The target is a HIT domain-containing protein. Its site is mostly loops, flanked by helix and strand segments, and mixes hydrophobic side chains with charged ones.

Target sequence: MNSPASPETQYITESPKMTLHDTYDPDNIFAKILRGEMPAVKVYEDDAALAFMDVFPQSEGHTLVVPKGVEARNLLDMPADKLGPYVAAVQKVAQAVEAALTPDGLVVTQFNGAPAGQTVYHLHFHIIPRWKDVALDRHGSGEMADTAKLGVLADRIKSKV

Starting minibinder, 66 residues: MTEEERFLKALKELLKKFKKAGPEERKEYEKQMKKVVKEAMRKFPHSDKLLEIAYLTVFAFKKASR

The predicted pose of the binder on its target:
Amino acid sequence: MNSPASPETQYITESPKMTLHDTYDPDNIFAKILRGEMPAVKVYEDDAALAFMDVFPQSEGHTLVVPKGVEARNLLDMPADKLGPYVAAVQKVAQAVEAALTPDGLVVTQFNGAPAGQTVYHLHFHIIPRWKDVALDRHGSGEMADTAKLGVLADRIKSKV
Amino acid sequence: MTEEERFLKALKELLKKFKKAGPEERKEYEKQMKKVVKEAMRKFPHSDKLLEIAYLTVFAFKKASR
């Protein structure tokens, strides 16, 4: 057994998610949100970034931050001169999430490519609040967000930006 | 028609019914949509089209809640 599958077998599925260095697809959902073609529950926007609530949160307040004005699939594609303002926005949103929700910690994470866990091929950071006792209490487990709570959470975060 | 396409069609129809429904019927459609979306994303976690429906669904639910 030399490998689990041949490259040709995997190419039959022909998914952009199969390569790290594929072409940017401007019809991805985050690009559509940036263009106003898809709605999102937004919490912050500046010239460099847009932040909005994840609809399948891993924890209460799970927030996404996407860069504006770039066609970057991942961190490897991001122009260096735009990275600073974008990461500054990530920091600002993370500070607002912390101030609003008072978690015990935050995961700030970013994935590059499908094997690493990336599912939307527009660069985005996850800000995932964590509480010491959350593993003992079952919170969201890939469930779609409670829409009433999502709006309230977004307003709280927005008030701290 | 693929299984993914069947999920997409079912969710689009449920969303349409949800938008037209009165308050009591909306609760039932919301419950059905949550179940279908959960199963669809479990089977097709990388589907852009299913994720789009999820964002539209959450926004529609938010709008209808008040």

The binder faced the site with its second and third helices and the loop between them. Each variant was made from the working design, meaning the best one up to that point. All structures and binding outcomes here were computed predictions, with nothing measured.

## Variant 1: F59A

Binder F59, in helix 3, rested against target P39 and A40. Relative to the starting design, F59A probably bound far better. The alanine still reached P39 but gave up A40, and binder K34 lost contact with target M144. The remaining contacts don't explain the gain, though the ring may have been too bulky to sit comfortably against this loop. F59A was carried forward into the working design.

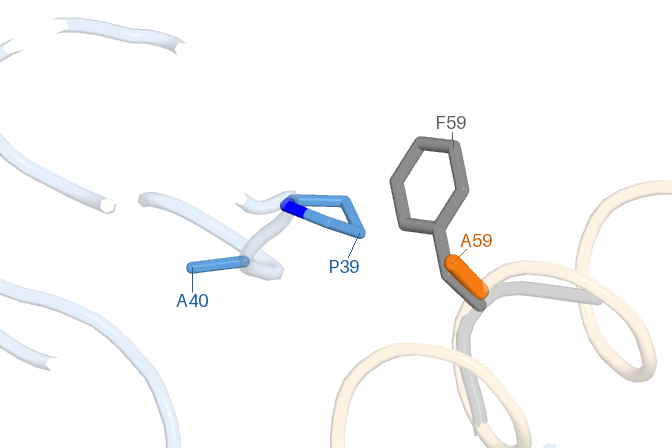
F59A beside target P39 and A40, with the old side chain in gray, the new one in orange and target residues in blue. Here and below, any dashes link polar atoms that lie close in one sampled model; the description keeps to bonds found in a majority of the models.

## Variant 2: E52K

Binder E52, in helix 3, lay against target I29, K32 and M38 and formed a salt bridge with K32. In the prediction, E52K appeared to impair binding. The lysine kept those neighbors and hydrogen-bonded to the backbone of target D27, but put a positive charge next to K32. Trading attraction for repulsion likely outweighed the new bond.

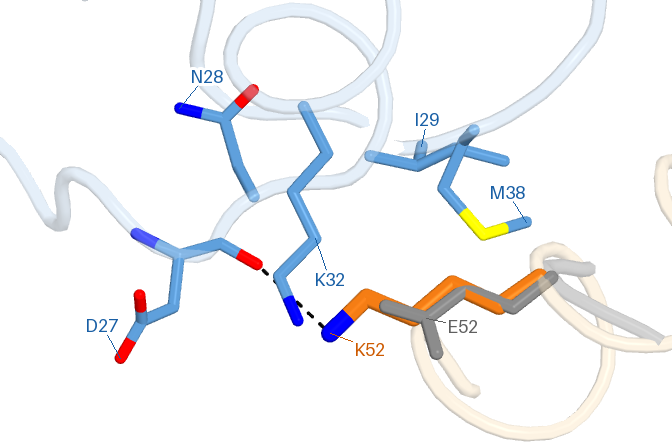
E52K with target D27, I29, K32 and M38.

## Variant 3: Y55A

Binder Y55, in helix 3, nestled among target I29, I33, A40, F52 and V55. With the working design as the baseline, Y55A sharply lowered predicted affinity. Alanine only grazed target I29, M38 and P39, and binder L51 came away from I29. A methyl group presumably could not fill the hydrophobic pocket that the ring had occupied.

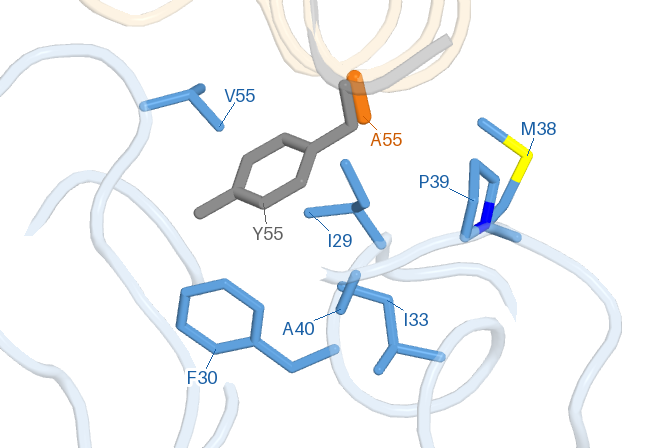
Y55A among target I29, I33, M38, P39, A40 and V55.

## Variant 4: A54K

Binder A54, in helix 3, sat against target F56. With A54K introduced, binding was expected to weaken greatly. Lysine still touched F56, but binder L51 no longer did. Binder K38 also lost its salt bridge to target E143, and binder H46 left target T119. Such scattered losses suggest that a long, charged side chain in a tight spot disturbed how the binder sat.

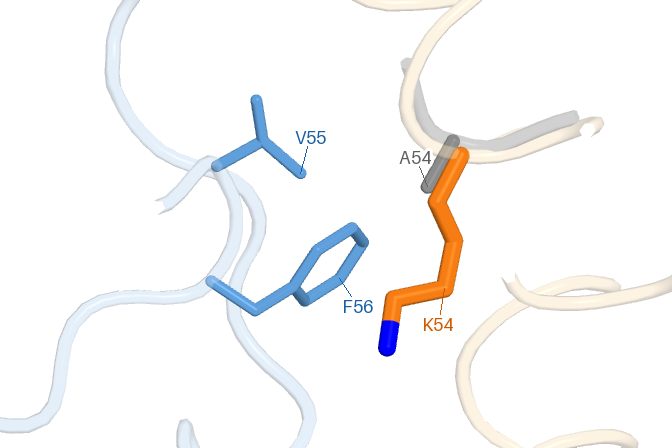
A54K next to target V55 and F56.

## Variant 5: L51V

Binder L51, in helix 3, spanned target I29 and F56. Relative to the working design, L51V seemed to disfavor complex formation in the model. Valine merely brushed I29 and missed F56, although binder M41 picked up target G142. Both side chains are hydrophobic, so leucine's longer reach was probably what mattered.

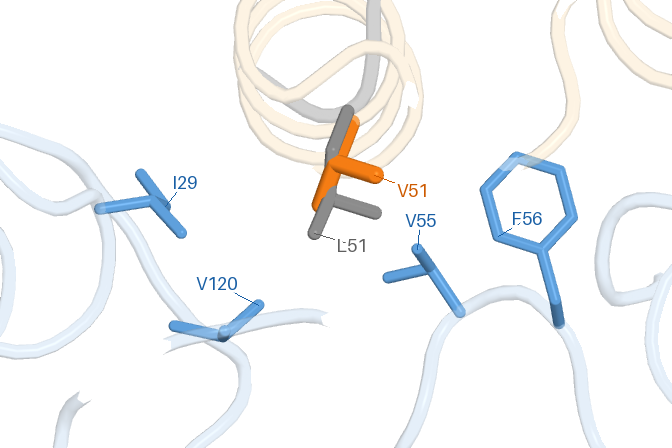
L51V with target I29, V55, F56 and V120.

## Variant 6: A54F

A54F put an aromatic ring in place of the binder methyl group that touched target F56. It was predicted to bind far worse than the working design. The new ring met F56, but binder L51 lost that contact, just as it had with lysine. Since a charged and a hydrophobic replacement fared alike, size was the likely problem.

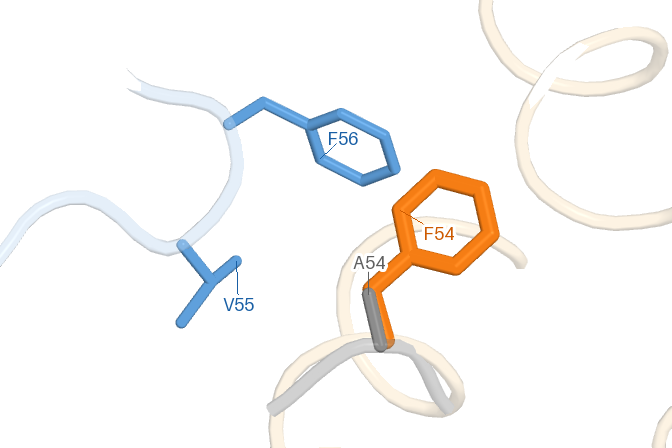
A54F next to target V55 and F56.

## Variant 7: P45N

Binder P45, in the loop between helices 2 and 3, made only glancing contact with target T119. P45N appeared to impair modelled binding. Asparagine skimmed target G140, which binder H46 now touched too. These contacts don't account for the decline, but proline's rigid backbone may have helped hold the loop's shape.

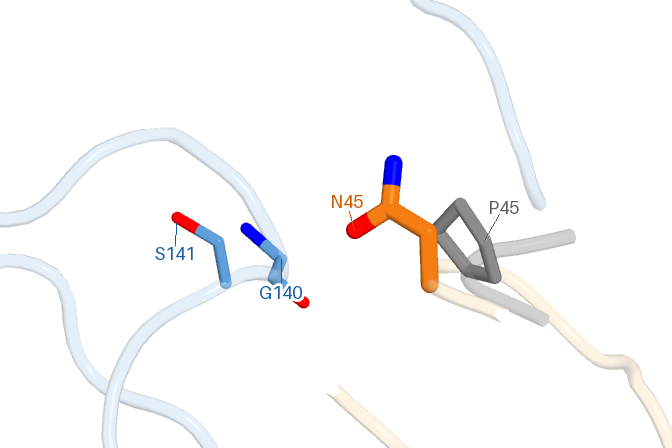
P45N near target G140 and S141.

## Variant 8: V58A

Binder V58, in helix 3, fitted against target V55, M144 and T147. Compared with the working design, V58A lowered computed affinity by a wide margin. Alanine had only faint contact with these residues and with target V41 and L150. Binder F61 also lost M144, and binder H46 lost target T119. Removing valine's branches likely left a gap in the hydrophobic interface.

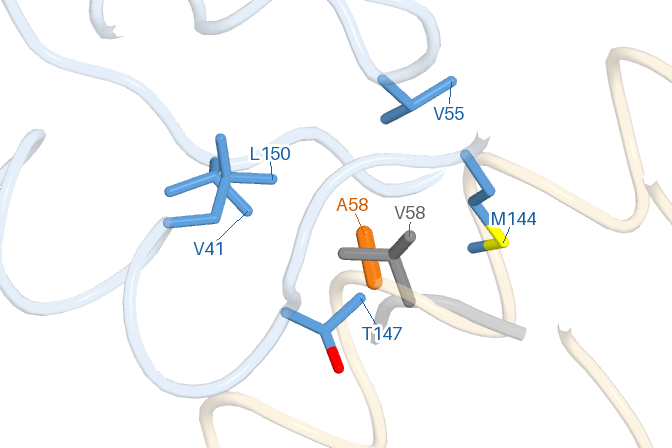
V58A among target V41, V55, M144, T147 and L150.

## Variant 9: V58S

V58S placed a small polar residue where the same binder valine met target V55, M144 and T147. With this change, binding was predicted to become much weaker. Serine hardly reached those residues, and binder F61 again parted from M144. As with alanine, missing bulk was the likely cause, and a hydroxyl offers little to a largely nonpolar patch.

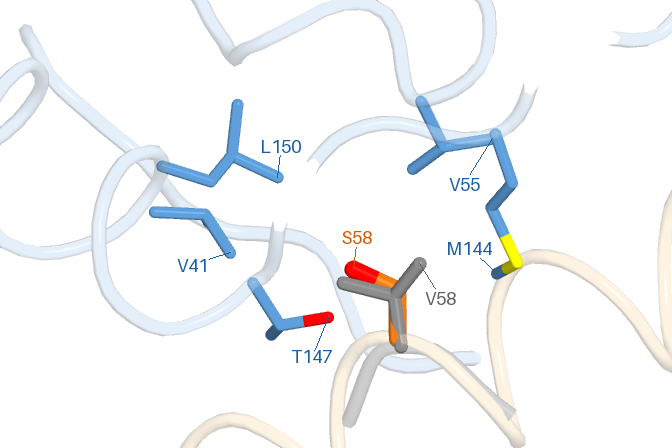
V58S among target V41, V55, M144, T147 and L150.

## Variant 10: E52Y

E52Y replaced the binder glutamate that paired with target K32 and lay along I29 and M38. Against the working design, it seemed to strongly disfavor the modelled complex. Tyrosine retained only M38. A rigid, neutral ring apparently could supply neither glutamate's charge nor its fit along the target helix.

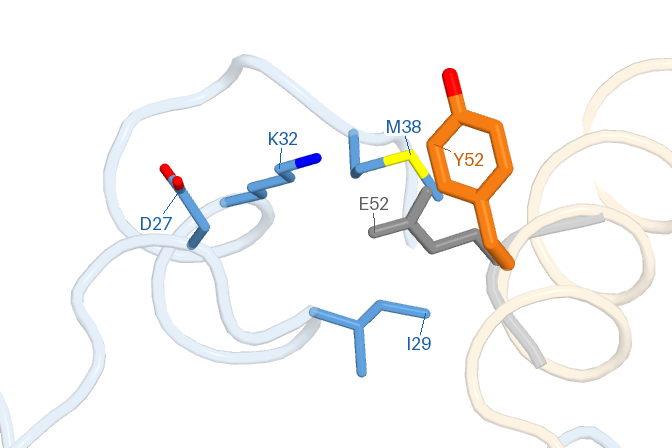
E52Y with target D27, I29, K32 and M38.

## Variant 11: D48N

Binder D48, early in helix 3, was just within reach of target T119. Going by the prediction, D48N probably bound about as well as the working design. Asparagine, which can donate a hydrogen bond, made one to the T119 backbone. At the rim of an interface, such a bond may simply replace one to water. The working design kept D48.

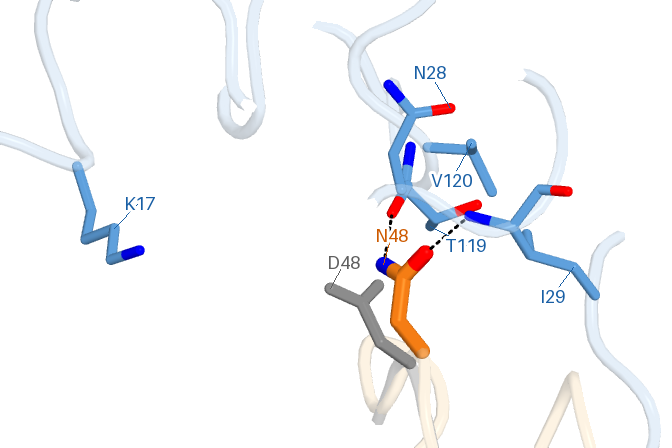
D48N near target N28, I29, T119 and V120.

## Variant 12: E52F

E52F set a purely hydrophobic ring where the binder glutamate had met target I29, K32 and M38. It appeared to impair predicted binding severely. Like tyrosine, phenylalanine held on to M38 alone, and binder Y55 also lost target A40. The similar result suggests that the trouble lay in the lost salt bridge and fit, with or without a hydroxyl.

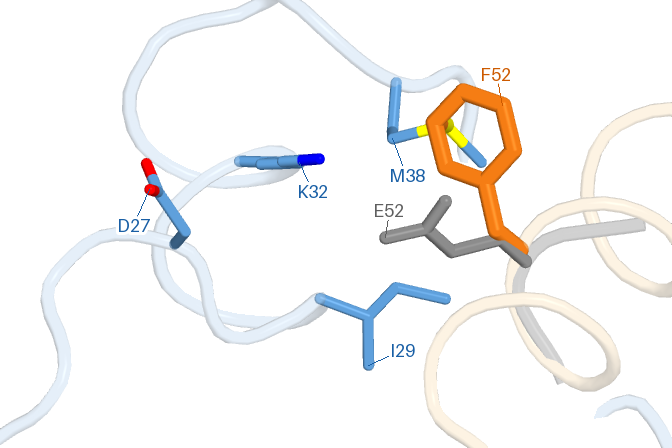
E52F with target D27, I29, K32 and M38.

## Variant 13: E52I

E52I swapped the binder glutamate beside target I29, K32 and M38 for a branched aliphatic residue. Taking the working design as the baseline, it greatly lowered predicted affinity. Isoleucine stayed against I29 and M38 but no longer engaged K32. Covering the hydrophobic neighbors thus seemed insufficient without the interaction with the target lysine.

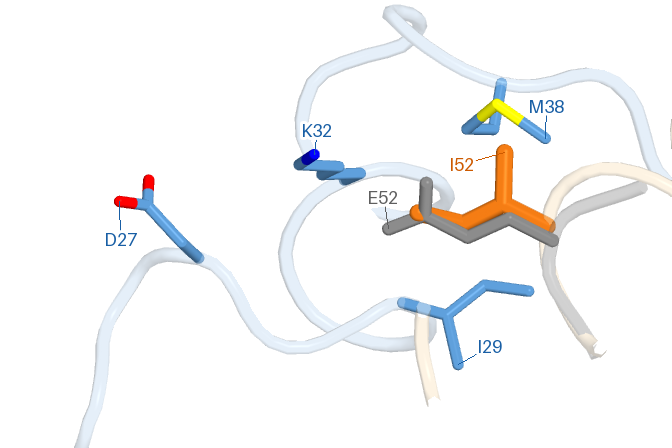
E52I with target D27, I29, K32 and M38.

## Variant 14: E30F

Binder E30, in helix 2, only brushed target T147. Once E30F was introduced, binding was expected to weaken. The ring settled onto target M144 and T147, but binder V58 and F61 both lost M144. Binder E52 also fitted less closely against target K32, while binder M41 gained target G142. The ring may have competed for a methionine that helix 3 already held.

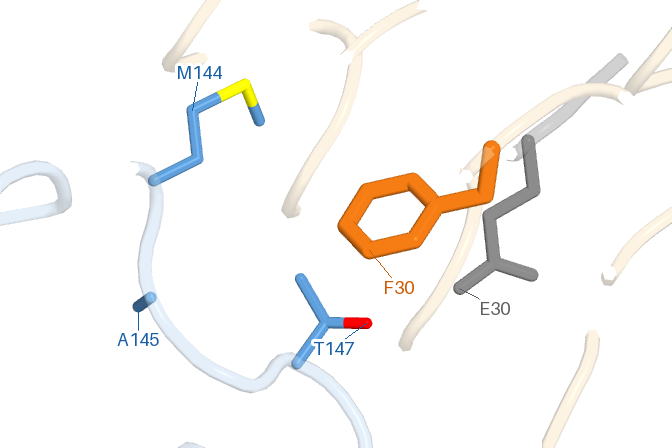
E30F beside target M144, A145 and T147.

## Variant 15: E25K

Binder E25, in helix 2, had no lasting contact with the target. Relative to the working design, E25K seemed to leave predicted complex formation unaffected. Lysine found no stable partner either, so the position was probably too remote for a charge reversal to matter. The change was not kept.

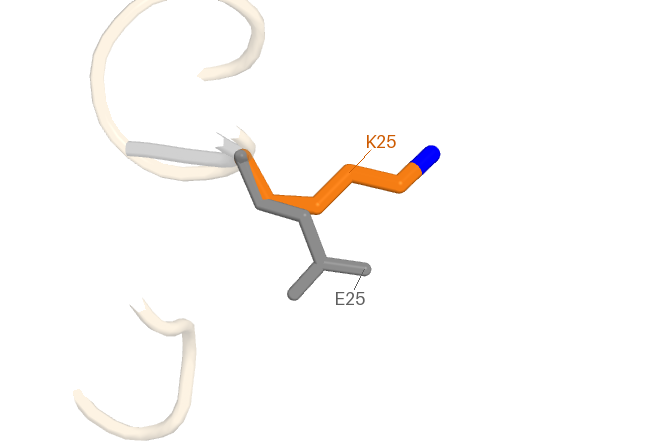
E25K, with no target residue close enough to be drawn.

## Variant 16: E52T

E52T put a short, neutral, polar residue in place of the binder glutamate that touched target I29, K32 and M38. The prediction was for far worse binding than the working design. Threonine reached only M38, although binder K34 regained target M144. Polarity alone apparently could not stand in for glutamate's length and charge.

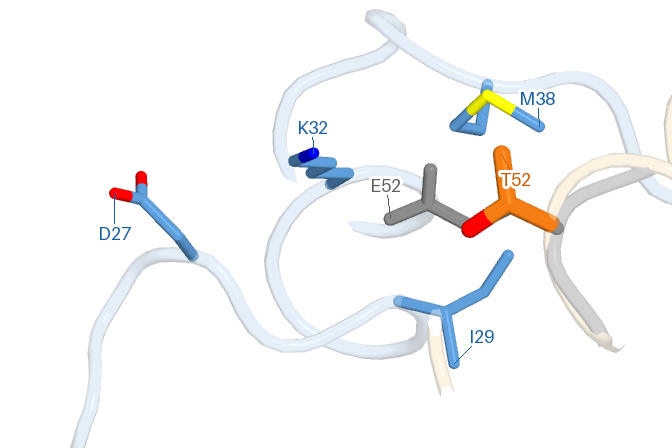
E52T with target D27, I29, K32 and M38.

## Variant 17: V37F

In the working design, binder V37 in helix 2 touched target F56. V37F appeared to improve modelled binding. Phenylalanine kept F56 and extended to target M144. Binder K34 also gained M144 and binder H46 gained target A114, while binder Y55 lost target I29. The ring likely helped by filling the space between an aromatic residue and a methionine, both good partners for it. V37F joined F59A in the working design.

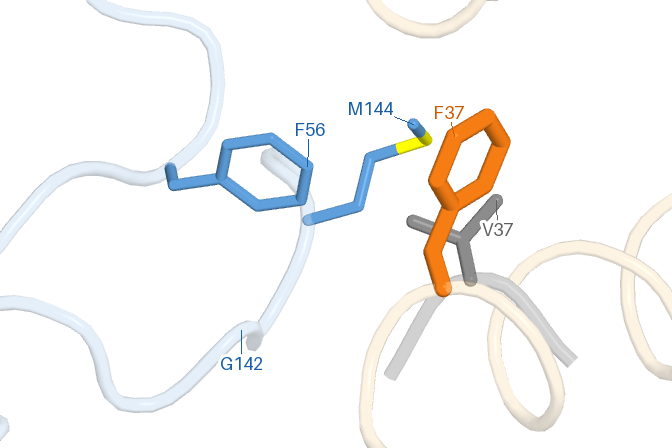
V37F with target F56, G142 and M144.

## Variant 18: K34R

Binder K34, in helix 2, lay along target M144. With the updated working design as the baseline, K34R kept predicted affinity about level. Arginine preserved that contact and hydrogen-bonded to the backbone of target M144 and A145. The cost of desolvating and ordering a flexible side chain may have cancelled the benefit. The working design kept K34.

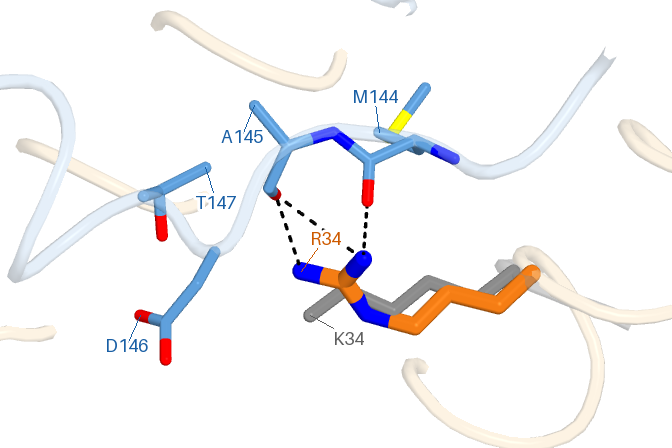
K34R beside target M144, A145, D146 and T147.

## Variant 19: H46A

Binder H46, in the loop before helix 3, touched target M18, A114 and T119 and hydrogen-bonded to target Y121. With H46A introduced, binding was expected to stay about the same. Alanine retained only T119, which suggests that the histidine's other contacts added little on balance. The change was not carried forward.

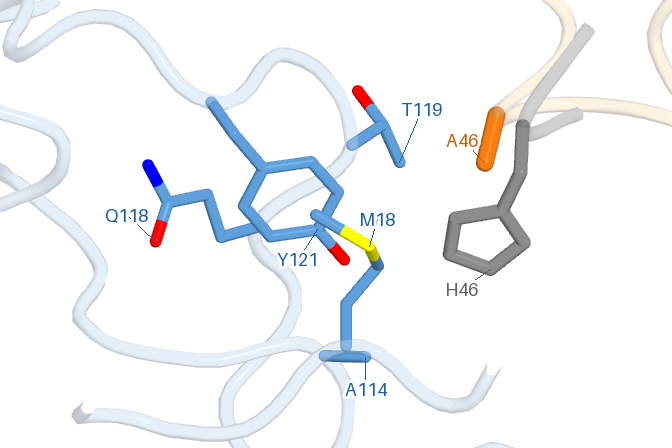
H46A among target M18, A114, Q118, T119 and Y121.

## The final design and what this target wants

The best design overall was V37F+F59A. It was predicted to bind far better than the start, and its interface was modelled with confidence.

Final sequence: MTEEERFLKALKELLKKFKKAGPEERKEYEKQMKKVFKEAMRKFPHSDKLLEIAYLTVAAFKKASR

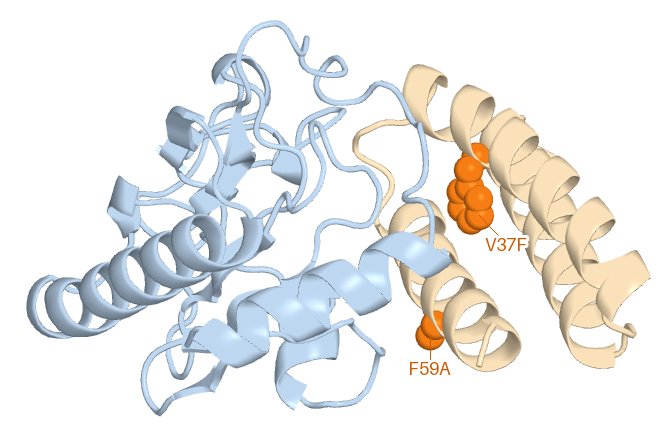
The whole final complex, with the target in pale blue, the binder in pale orange and the V37F and F59A side chains as orange spheres.

The predictions favored a closely fitted hydrophobic face on binder helix 3. That meant a large ring at Y55 for the pocket around target I33, F52 and V55, a leucine at 51 long enough to span target I29 and F56, and a valine at 58 against target V55, M144 and T147. Shrinking any of these lowered predicted binding. Alanine was preferred at binder positions 54 and 59, facing target F56 and P39 respectively, whereas position 37 on helix 2 had room for a phenylalanine reaching target F56 and M144.

Among polar residues, the clearest preference was for glutamate at binder position 52, paired with target K32, and proline was favored over asparagine at loop position 45. Extra backbone hydrogen bonds from binder positions 34 and 48 brought no clear predicted gain, and the histidine at 46 seemed dispensable. The predictions argued against adding bulk at binder position 54, replacing the glutamate at 52, or placing a ring at 30, where it may compete with helix 3 for target M144.